The target is a putative bacterial amidophosphoribosyltransferase, or possibly one domain of it.

Target sequence: MFFRPLLDLFFPPLCHVCRAFIPEAGELFICADCLDKVTFLTTPLCTICGAPFATDKGSNHTCGACLLHPPFHTCRSALILEGAVQQLIHRFKYGGRVQLALPLGLLAASALTDFCAEAAPDLIVPVPLHKKRLRQRGYNQSQLIAQVLAKKLKLPVEVGNLRRLRWTEPQTTLDATKRVVNVKGAFVVREARRLEGKRVLLVDDVLTTGSTMRACVDALLRAEVSAVAAVTVARGVQP

Starting minibinder: MDALERLDDLLERYNDEMFQNEDPEEVLEEFIRELIEFPSSSSSSLSSSEAERYRRALQIMFGAYLIVEYLNR

In silico complex, binder last:
Amino acid sequence: MFFRPLLDLFFPPLCHVCRAFIPEAGELFICADCLDKVTFLTTPLCTICGAPFATDKGSNHTCGACLLHPPFHTCRSALILEGAVQQLIHRFKYGGRVQLALPLGLLAASALTDFCAEAAPDLIVPVPLHKKRLRQRGYNQSQLIAQVLAKKLKLPVEVGNLRRLRWTEPQTTLDATKRVVNVKGAFVVREARRLEGKRVLLVDDVLTTGSTMRACVDALLRAEVSAVAAVTVARGVQP
Amino acid sequence: MDALERLDDLLERYNDEMFQNEDPEEVLEEFIRELIEFPSSSSSSLSSSEAERYRRALQIMFGAYLIVEYLNR
């Protein structure tokens, strides 16, 4: 209660992107002009990985990469990582602006509801940060996004079971000039019984190469989940 | 060094508690009390980098409080 004046000082009714005053601040705290600059991914998208196609015509279909190497999981992203979205993600990830999970999660929920309903997950699992990164940053972005999505989807969130053991285990100093990025085995489910037979919704903030997401899916498979659908707030797209 | 590691531990504990406790105002209030009483490094003065770390911890906890208020509606 007595913290309300402090909260108003820390979080005035300003647009999260341009800092213009918003007299009728809704849940997003993003002004109409900046909201118009948020770009959602639209049909056609790959039915498996959610990547957009170069054409803007036609229905969703499977892309060539997913035909060649079909993954166990499906994936969908809400926003294109550019412009205002890229600024918000950066501030959320590096700026300590934890409250940005709310507008980002709400924007993602608005676009992902049908995909999540079709996946019919039993629970939500956020992609974990390594313990050292979590201590340095102070929060897990994917966990915060997962909490916001969970409220909209009315699903439980499981935290702390899927773990990242190492970002990459340092090889010997003899490999200092050659970086081996191997996420295989970097993730583990500590209590497989809690996930066995479950349909999991895996949540991350941004999709880049997909290697971290695939490593998480491999760990979930070893715990004998029945299905994995993955969502992210944003992803990069190639021109 | 010890003070900043303890700050990281404090933040981790209270951030977790914020999302699990049914009284987020009490969690935030207790965090602020512990932060005020937090022992400084052996030098007893607060450097600009230490002050920034305390400011960031407050920003993170206030942000978490706002999210939990939304979730509880």
């Amino acid at each position: 209660m007595f913290f309300r004046p402090l909260l108003d000082l820390f979080f005035p009714p300003l647009c999260h992107v341009c800092r213009a005053f918003i007299p009728e601040a809704g849940e997003l705290f993003i002004c109409a002009d900046c909201l118009d600059k948020v770009t959602f991914l639209t049909t056609p998208l790959c039915t498996i990985c959610g990547a957009p196609f170069a054409t803007d015509k036609g229905s969703n279909h499977t892309c060539g990469a997913c035909l060649l190497h079909p993954p166990f999981h499906t994936c969908r992203s809400a926003l294109i990582l550019e412009g205002a979205v890229q600024q918000l993600i950066h501030r959320f990830k590096y700026g300590g602006r934890v409250q940005l999970a709310l507008p980002l999660g709400l924007l993602a929920a608005s676009a992902l509801t049908d995909f999540c309903a079709e996946a019919a997950p039993d629970l939500i699992v956020p992609v974990p940060l390594h313990k050292k990164r979590l201590r340095q940053r102070g929060y897990n972005q994917s966990q915060l996004i997962a909490q916001v999505l969970a409220k909209k989807l009315k699903l439980p969130v499981e935290v702390g079971n899927l773990r990242r053991l190492r970002w990459t285990e340092p090889q010997t100093t003899l490999d200092a000039t050659k970086r081996v990025v191997n996420v295989k085995g970097a993730f583990v489910v500590r209590e497989a019984r809690r996930l066995e037979g479950k349909r999991v919704l895996l949540v991350d903030d941004v999709l880049t190469t997909g290697s971290t997401m695939r490593a998480c899916v491999d760990a979930l498979l070893r715990a004998e989940v029945s299905a994995v659908a993955a969502v992210t707030v944003a992803r990069g797209v190639q021109p | 060094m010890d003070a900043l590691e303890r700050l990281d531990d404090l933040l981790e504990r209270y951030n977790d508690e914020m999302f699990q406790n049914e009284d987020p105002e009490e969690v935030l209030e207790e965090f602020i009390r512990e932060l005020i009483e937090f022992p400084s490094s052996s030098s007893s003065s607060l450097s600009s980098s230490e002050a920034e770390r305390y400011r960031r911890a407050l920003q993170i906890m206030f942000g978490a409080y706002l999210i939990v208020e939304y979730l509880n509606r």

All structures and binding outcomes here are computer predictions, not measurements.

## Trial 1

The changes are E12D, R56Y, Y70W and L71E. Binder E12 forms a salt bridge with target R135, and R56 hydrogen-bonds to target R137's backbone. Y70 touches target L102 and K151, and L71 target Q147 and K151.

Predicted binding goes up, and all four changes carry forward. D12 and Y56 keep the old bonds, Y56 adds packing against target G96 and R137, and E71 hydrogen-bonds to target Q147. W70 reaches further, to target L106, V148 and K152, and hydrogen-bonds to target E27. The new rings probably bury more surface, though no change is tested alone.

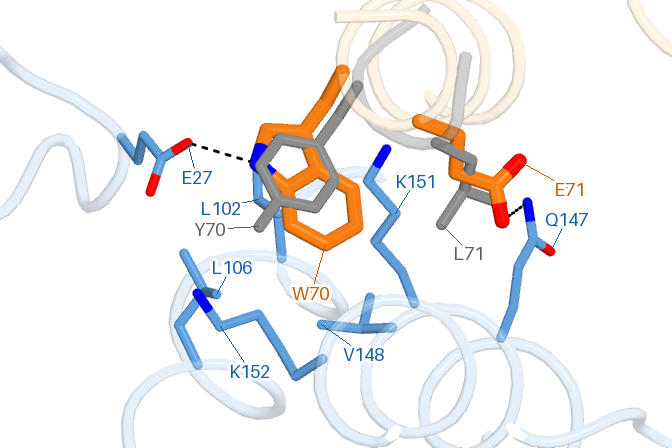
Y70W and L71E near target L102, Q147 and K151, with old side chains gray, new ones orange and target residues blue. Only one of the repeated predictions is pictured each time, with dashes for its possible hydrogen bonds; only those that persist from model to model count as bonds in the text.

## Trial 2

The changes are N15D, E29G, Y65H and E69K. N15 hydrogen-bonds to target G138's backbone, E29 and Y65 touch target F3, and E69 pairs with target R4.

Predicted binding is severely impaired, and the changes are dropped. No reliable complex emerges. K69 would face a like charge, and D15 lacks asparagine's hydrogen-bond donor; either could contribute.

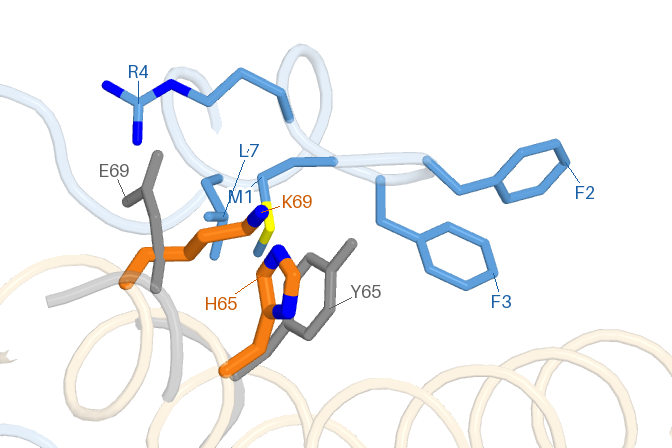
Y65H and E69K, overlaid on the earlier pose, near target F3, R4 and L7.

## Trial 3

The changes are D8N, D16E, F19W and F62L. D8 and D16 have little or no target contact. F19 touches target Q143 and Q147, while F62, in the binder's third helix, meets target L6, F10 and F11.

The variant is predicted to outperform the best design so far and replaces it. W19 adds target L144, and L62 adds target F3 and L7. Since N8 and E16 remain peripheral, improved hydrophobic fit is the likeliest explanation.

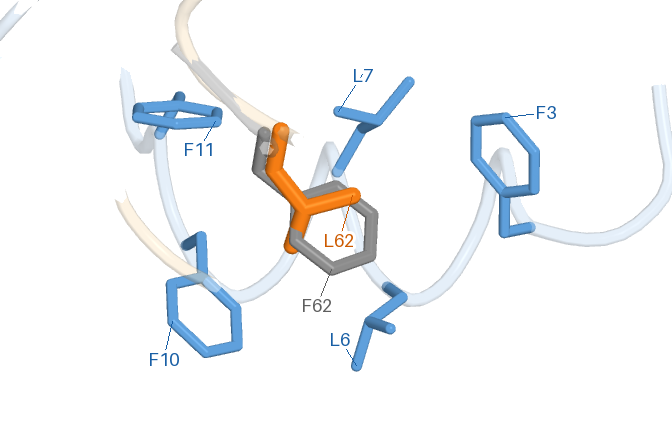
F62L among target F3, L6, L7, F10 and F11.

## Trial 4

The changes are N15E, R55S, W70Y and E71L. N15 bonds to target G138, R55 touches target F10, W70 spans the patch around target L102, and E71's backbone bonds to target K151.

Predicted affinity is roughly maintained, and the changes are not kept. The G138 bond and R55's contact disappear, and Y70 covers less surface, while L71 adds packing against target Q147 and K151. These effects may offset each other, or simply be small.

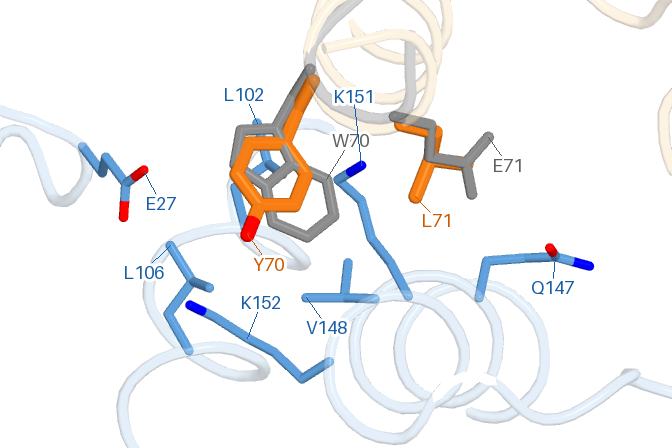
W70Y and E71L near target L102, Q147 and K151.

## Trial 5

The changes are R55Y, I60L, L62M and E69M. R55 and L62 touch target F10, I60 lies against target V98, G138 and Y139, and E69 pairs with target R4.

The variant is predicted to be a far weaker binder and is discarded. L60 keeps its partners, but Y55 loses contact, M62 misses target F3, and uncharged M69 cannot form the salt bridge. Binder D9 and Q59 also lose polar bonds, suggesting widespread loosening.

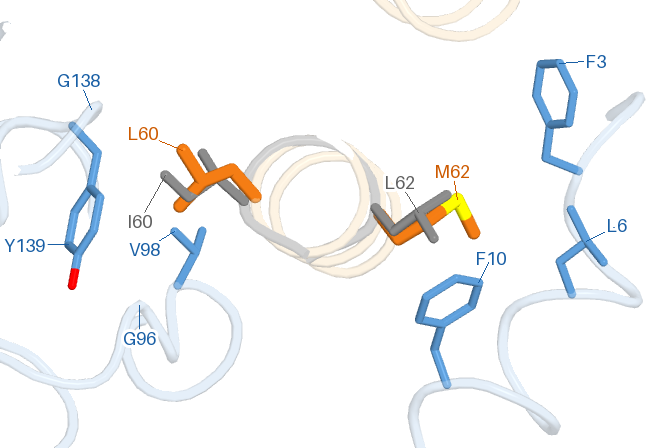
L62M and I60L near target F10, V98 and Y139.

## Trial 6

The changes are E5A, R33N, E71Q and R73K. E5 grazes target R135, R33 touches target F2, and E71 and R73 bond through their backbones to target K151.

The modelled interface becomes neither stronger nor weaker, so the best design so far stands. Both backbone bonds survive, N33 touches target F2 and F3, and Q71 adds hydrogen bonds to target Q147. Extra bonds may gain little when they merely replace bonds to water.

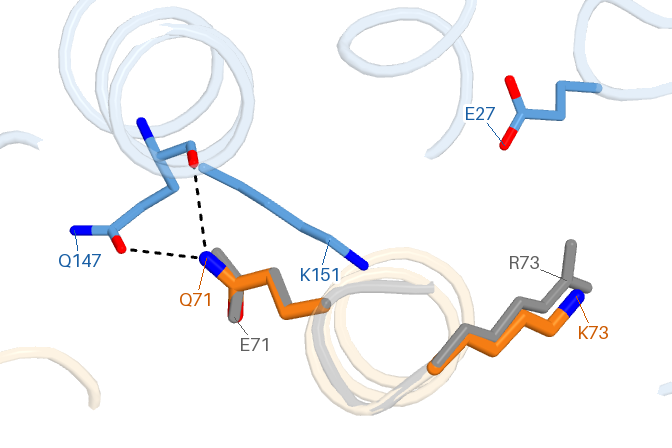
E71Q and R73K near target Q147 and K151.

## Trial 7

The changes are D12E, Q59D, L62G and G63I. D12 pairs with target R135, and Q59 bonds to the backbone of target G95 and G96. L62 occupies the hydrophobic patch, and G63 sits close to target F11, V98 and Q99.

Predicted binding falls sharply, and the variant is rejected. Its placement is uncertain, but glycine at 62 would leave a cavity, while isoleucine at 63 may crowd the target.

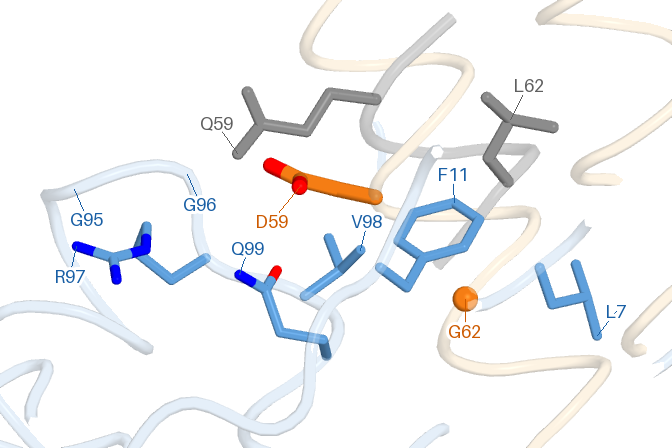
Q59D and L62G near target F11, G95 and G96.

## Trial 8

The changes are Q59Y, L62Q, W70E and R73Q. Q59 bonds to the target's glycine loop, L62 and W70 cover hydrophobic patches, and R73's backbone bonds to target K151.

Computed binding is greatly impaired, and nothing is kept. The complex cannot be modelled reliably. Polar residues at 62 and 70 probably shed water at a cost that nonpolar partners cannot repay.

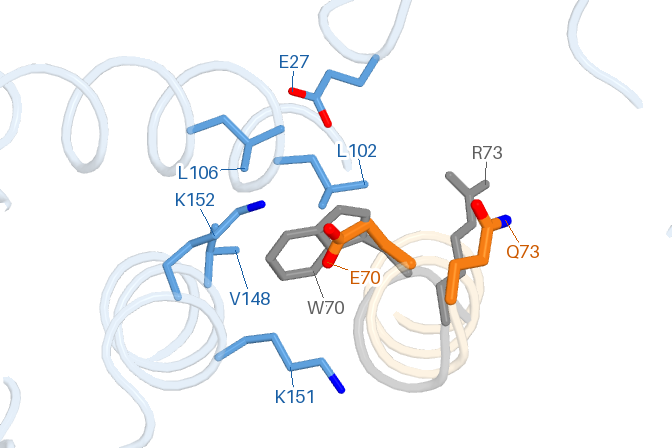
W70E and R73Q near target E27, L102 and K151.

## Trial 9

The changes are D9E, R53E, G63M and R73S. D9 pairs with target R135, R53 bonds to the backbone of target R135 and Q136, G63 approaches target V98, and R73 bonds to target K151.

The variant fares far worse in prediction and is dropped. It has no dependable docked position. Bulk at 63 is again suspect, and E53 cannot donate arginine's hydrogen bonds.

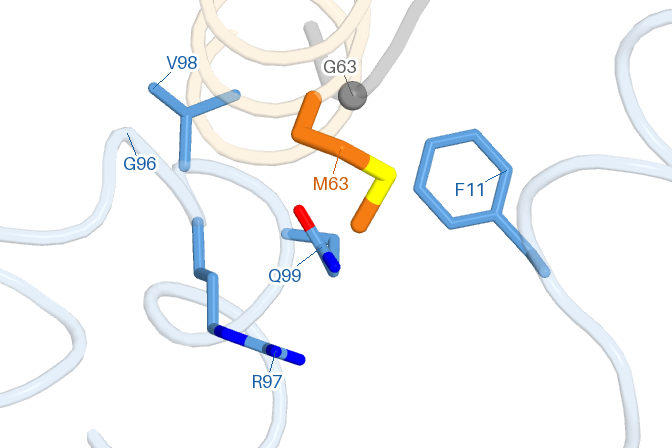
G63M, overlaid on the earlier pose, near target F11, V98 and Q99.

## Trial 10

The changes are Q20H, L62R, E69L and R73F. Q20 touches target V159, L62 the patch around target F10, E69 target R4, and R73 target K151.

Predicted affinity decreases greatly, and the changes are discarded. H20 holds its contact, but R62 retains only target F11, and the bonds from 69 and 73 vanish. A charge on the hydrophobic patch and a missing salt bridge plausibly both hurt.

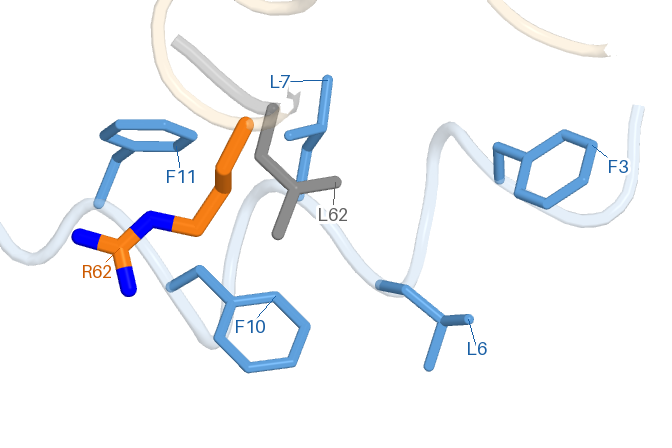
L62R near target L7, F10 and F11.

## Trial 11

The changes are E29K, L62N, L66K and E71R. E29 touches target F3, L62 and L66 share target L7 and F11, and E71 bonds to target K151.

This is predicted to be a weaker binder and is set aside. K29 and N62 lose steady contact, K66 turns to target Q99, and R71 gains a bond to target Q147. Lost hydrophobic packing probably dominates, though the contacts do not explain why the decline is milder than in trial 5.

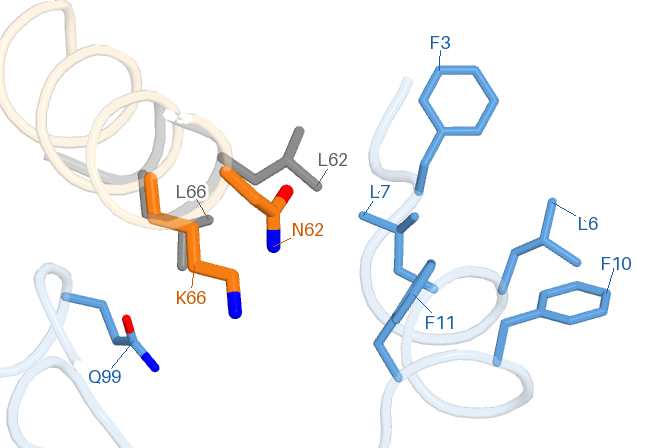
L62N and L66K near target L7, F11 and Q99.

## Trial 12

The changes are R33Y, I60L, L66K and R73I. R33 touches target F2, I60 target V98, L66 target L7 and F11, and R73 target K151.

The interface is expected to weaken, so the best design so far stays. Y33 shifts to target M1 and F3, L60 trades target V98 for G96, and I73 loses the backbone bond. K66 leaves target L7 and approaches target R4, where repulsion may add to the cost.

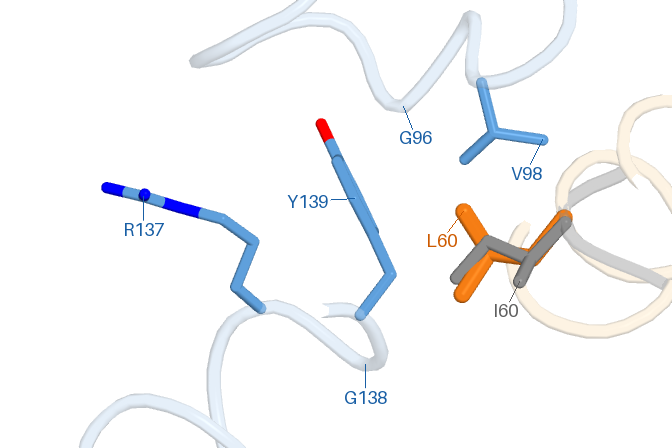
I60L near target G96, V98 and Y139.

## Trial 13

The changes are D12E, Y14K, Y56R and L62F. D12 meets target R135, Y14 grazes target G138, Y56 lies against target G96 and R137, and L62 covers target F3 and its neighbours.

Predicted binding drops steeply, and the variant is rejected. The three restored starting residues keep their polar bonds and most contacts at 62, but all lose some packing. That loss probably contributes, although K14, now out of contact, may also disturb the binder's fold.

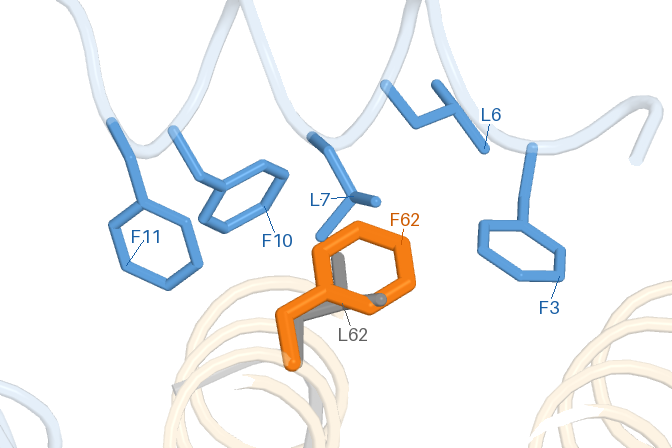
L62F among target F3, L6, L7, F10 and F11.

## Trial 14

The changes are I32L, R33E, I60T and I67Y. I32 and R33 touch target F3 and F2 respectively, I60 meets target V98 and Y139, and I67 sits against target L102 and L144.

Modelled binding is badly impaired, and the changes are dropped. No trustworthy arrangement is found. Tyrosine may be too large at 67, and threonine too polar at 60.

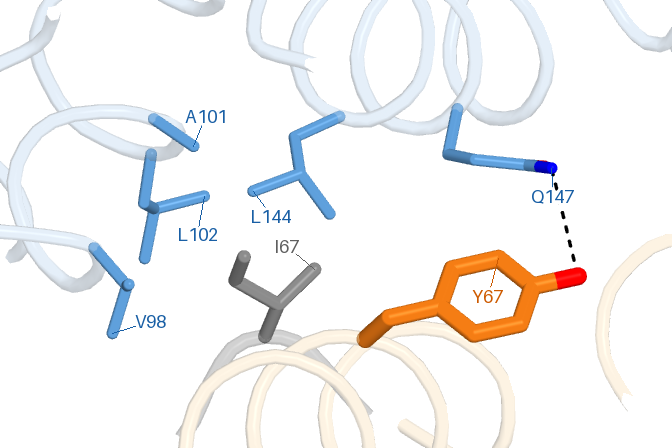
I67Y near target V98, L102 and L144.

## Trial 15

The changes are E5D, D12E, I60T and L66M. E5 grazes target R135, D12 pairs with it, I60 touches target V98, G138 and Y139, and L66 touches target L7 and F11.

The variant is predicted to perform far worse and is not kept. D5 loses contact, E12 keeps its salt bridge but loses packing, T60 trades target G138 for G96, and M66 adds target Q99. These modest shifts do not explain so large a fall, though T60's polarity may matter.

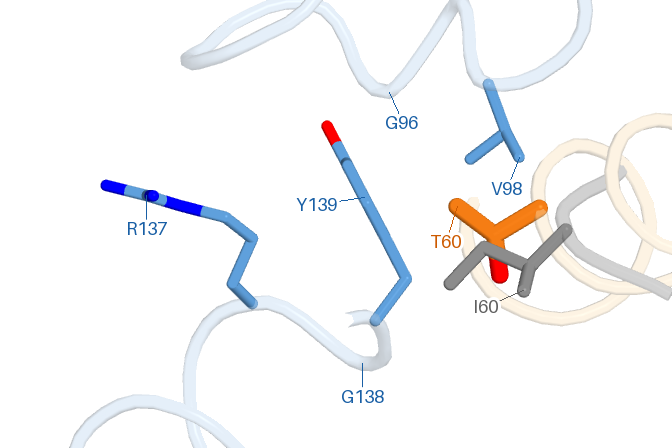
I60T near target V98, G138 and Y139.

## What the target wants

The best design overall comes from trial 3 and combines D8N, E12D, D16E, F19W, R56Y, F62L, Y70W and L71E.

Final sequence: MDALERLNDLLDRYNEEMWQNEDPEEVLEEFIRELIEFPSSSSSSLSSSEAERYRYALQIMLGAYLIVEWENR

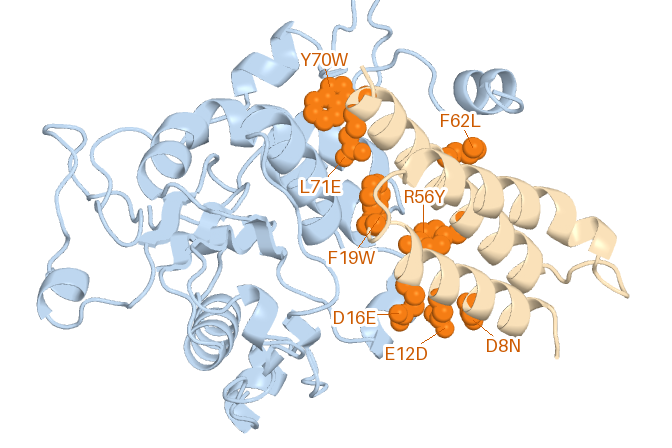
The final complex, with the target pale blue, the binder pale orange and side chains differing from the start as orange spheres.

Because changes come in groups, individual preferences remain inferences. The predictions favor a largely hydrophobic face on the binder's third helix: leucines at 62 and 66 for the patch around target L7 and F11, isoleucines at 60 and 67, and glycine at 63. Aromatic residues suit 19, 56 and 70, where either tryptophan or tyrosine appears workable.

Around this core, they favor aspartates at 9 and 12 for target R135, glutamate at 69 for target R4, and hydrogen-bond donors R53 and Q59 for the target's backbone. Positions 5 and 71 seem more tolerant. They disfavor polar or charged residues at 60, 62 and 66, bulk at 63, and loss of the negative charge at 69.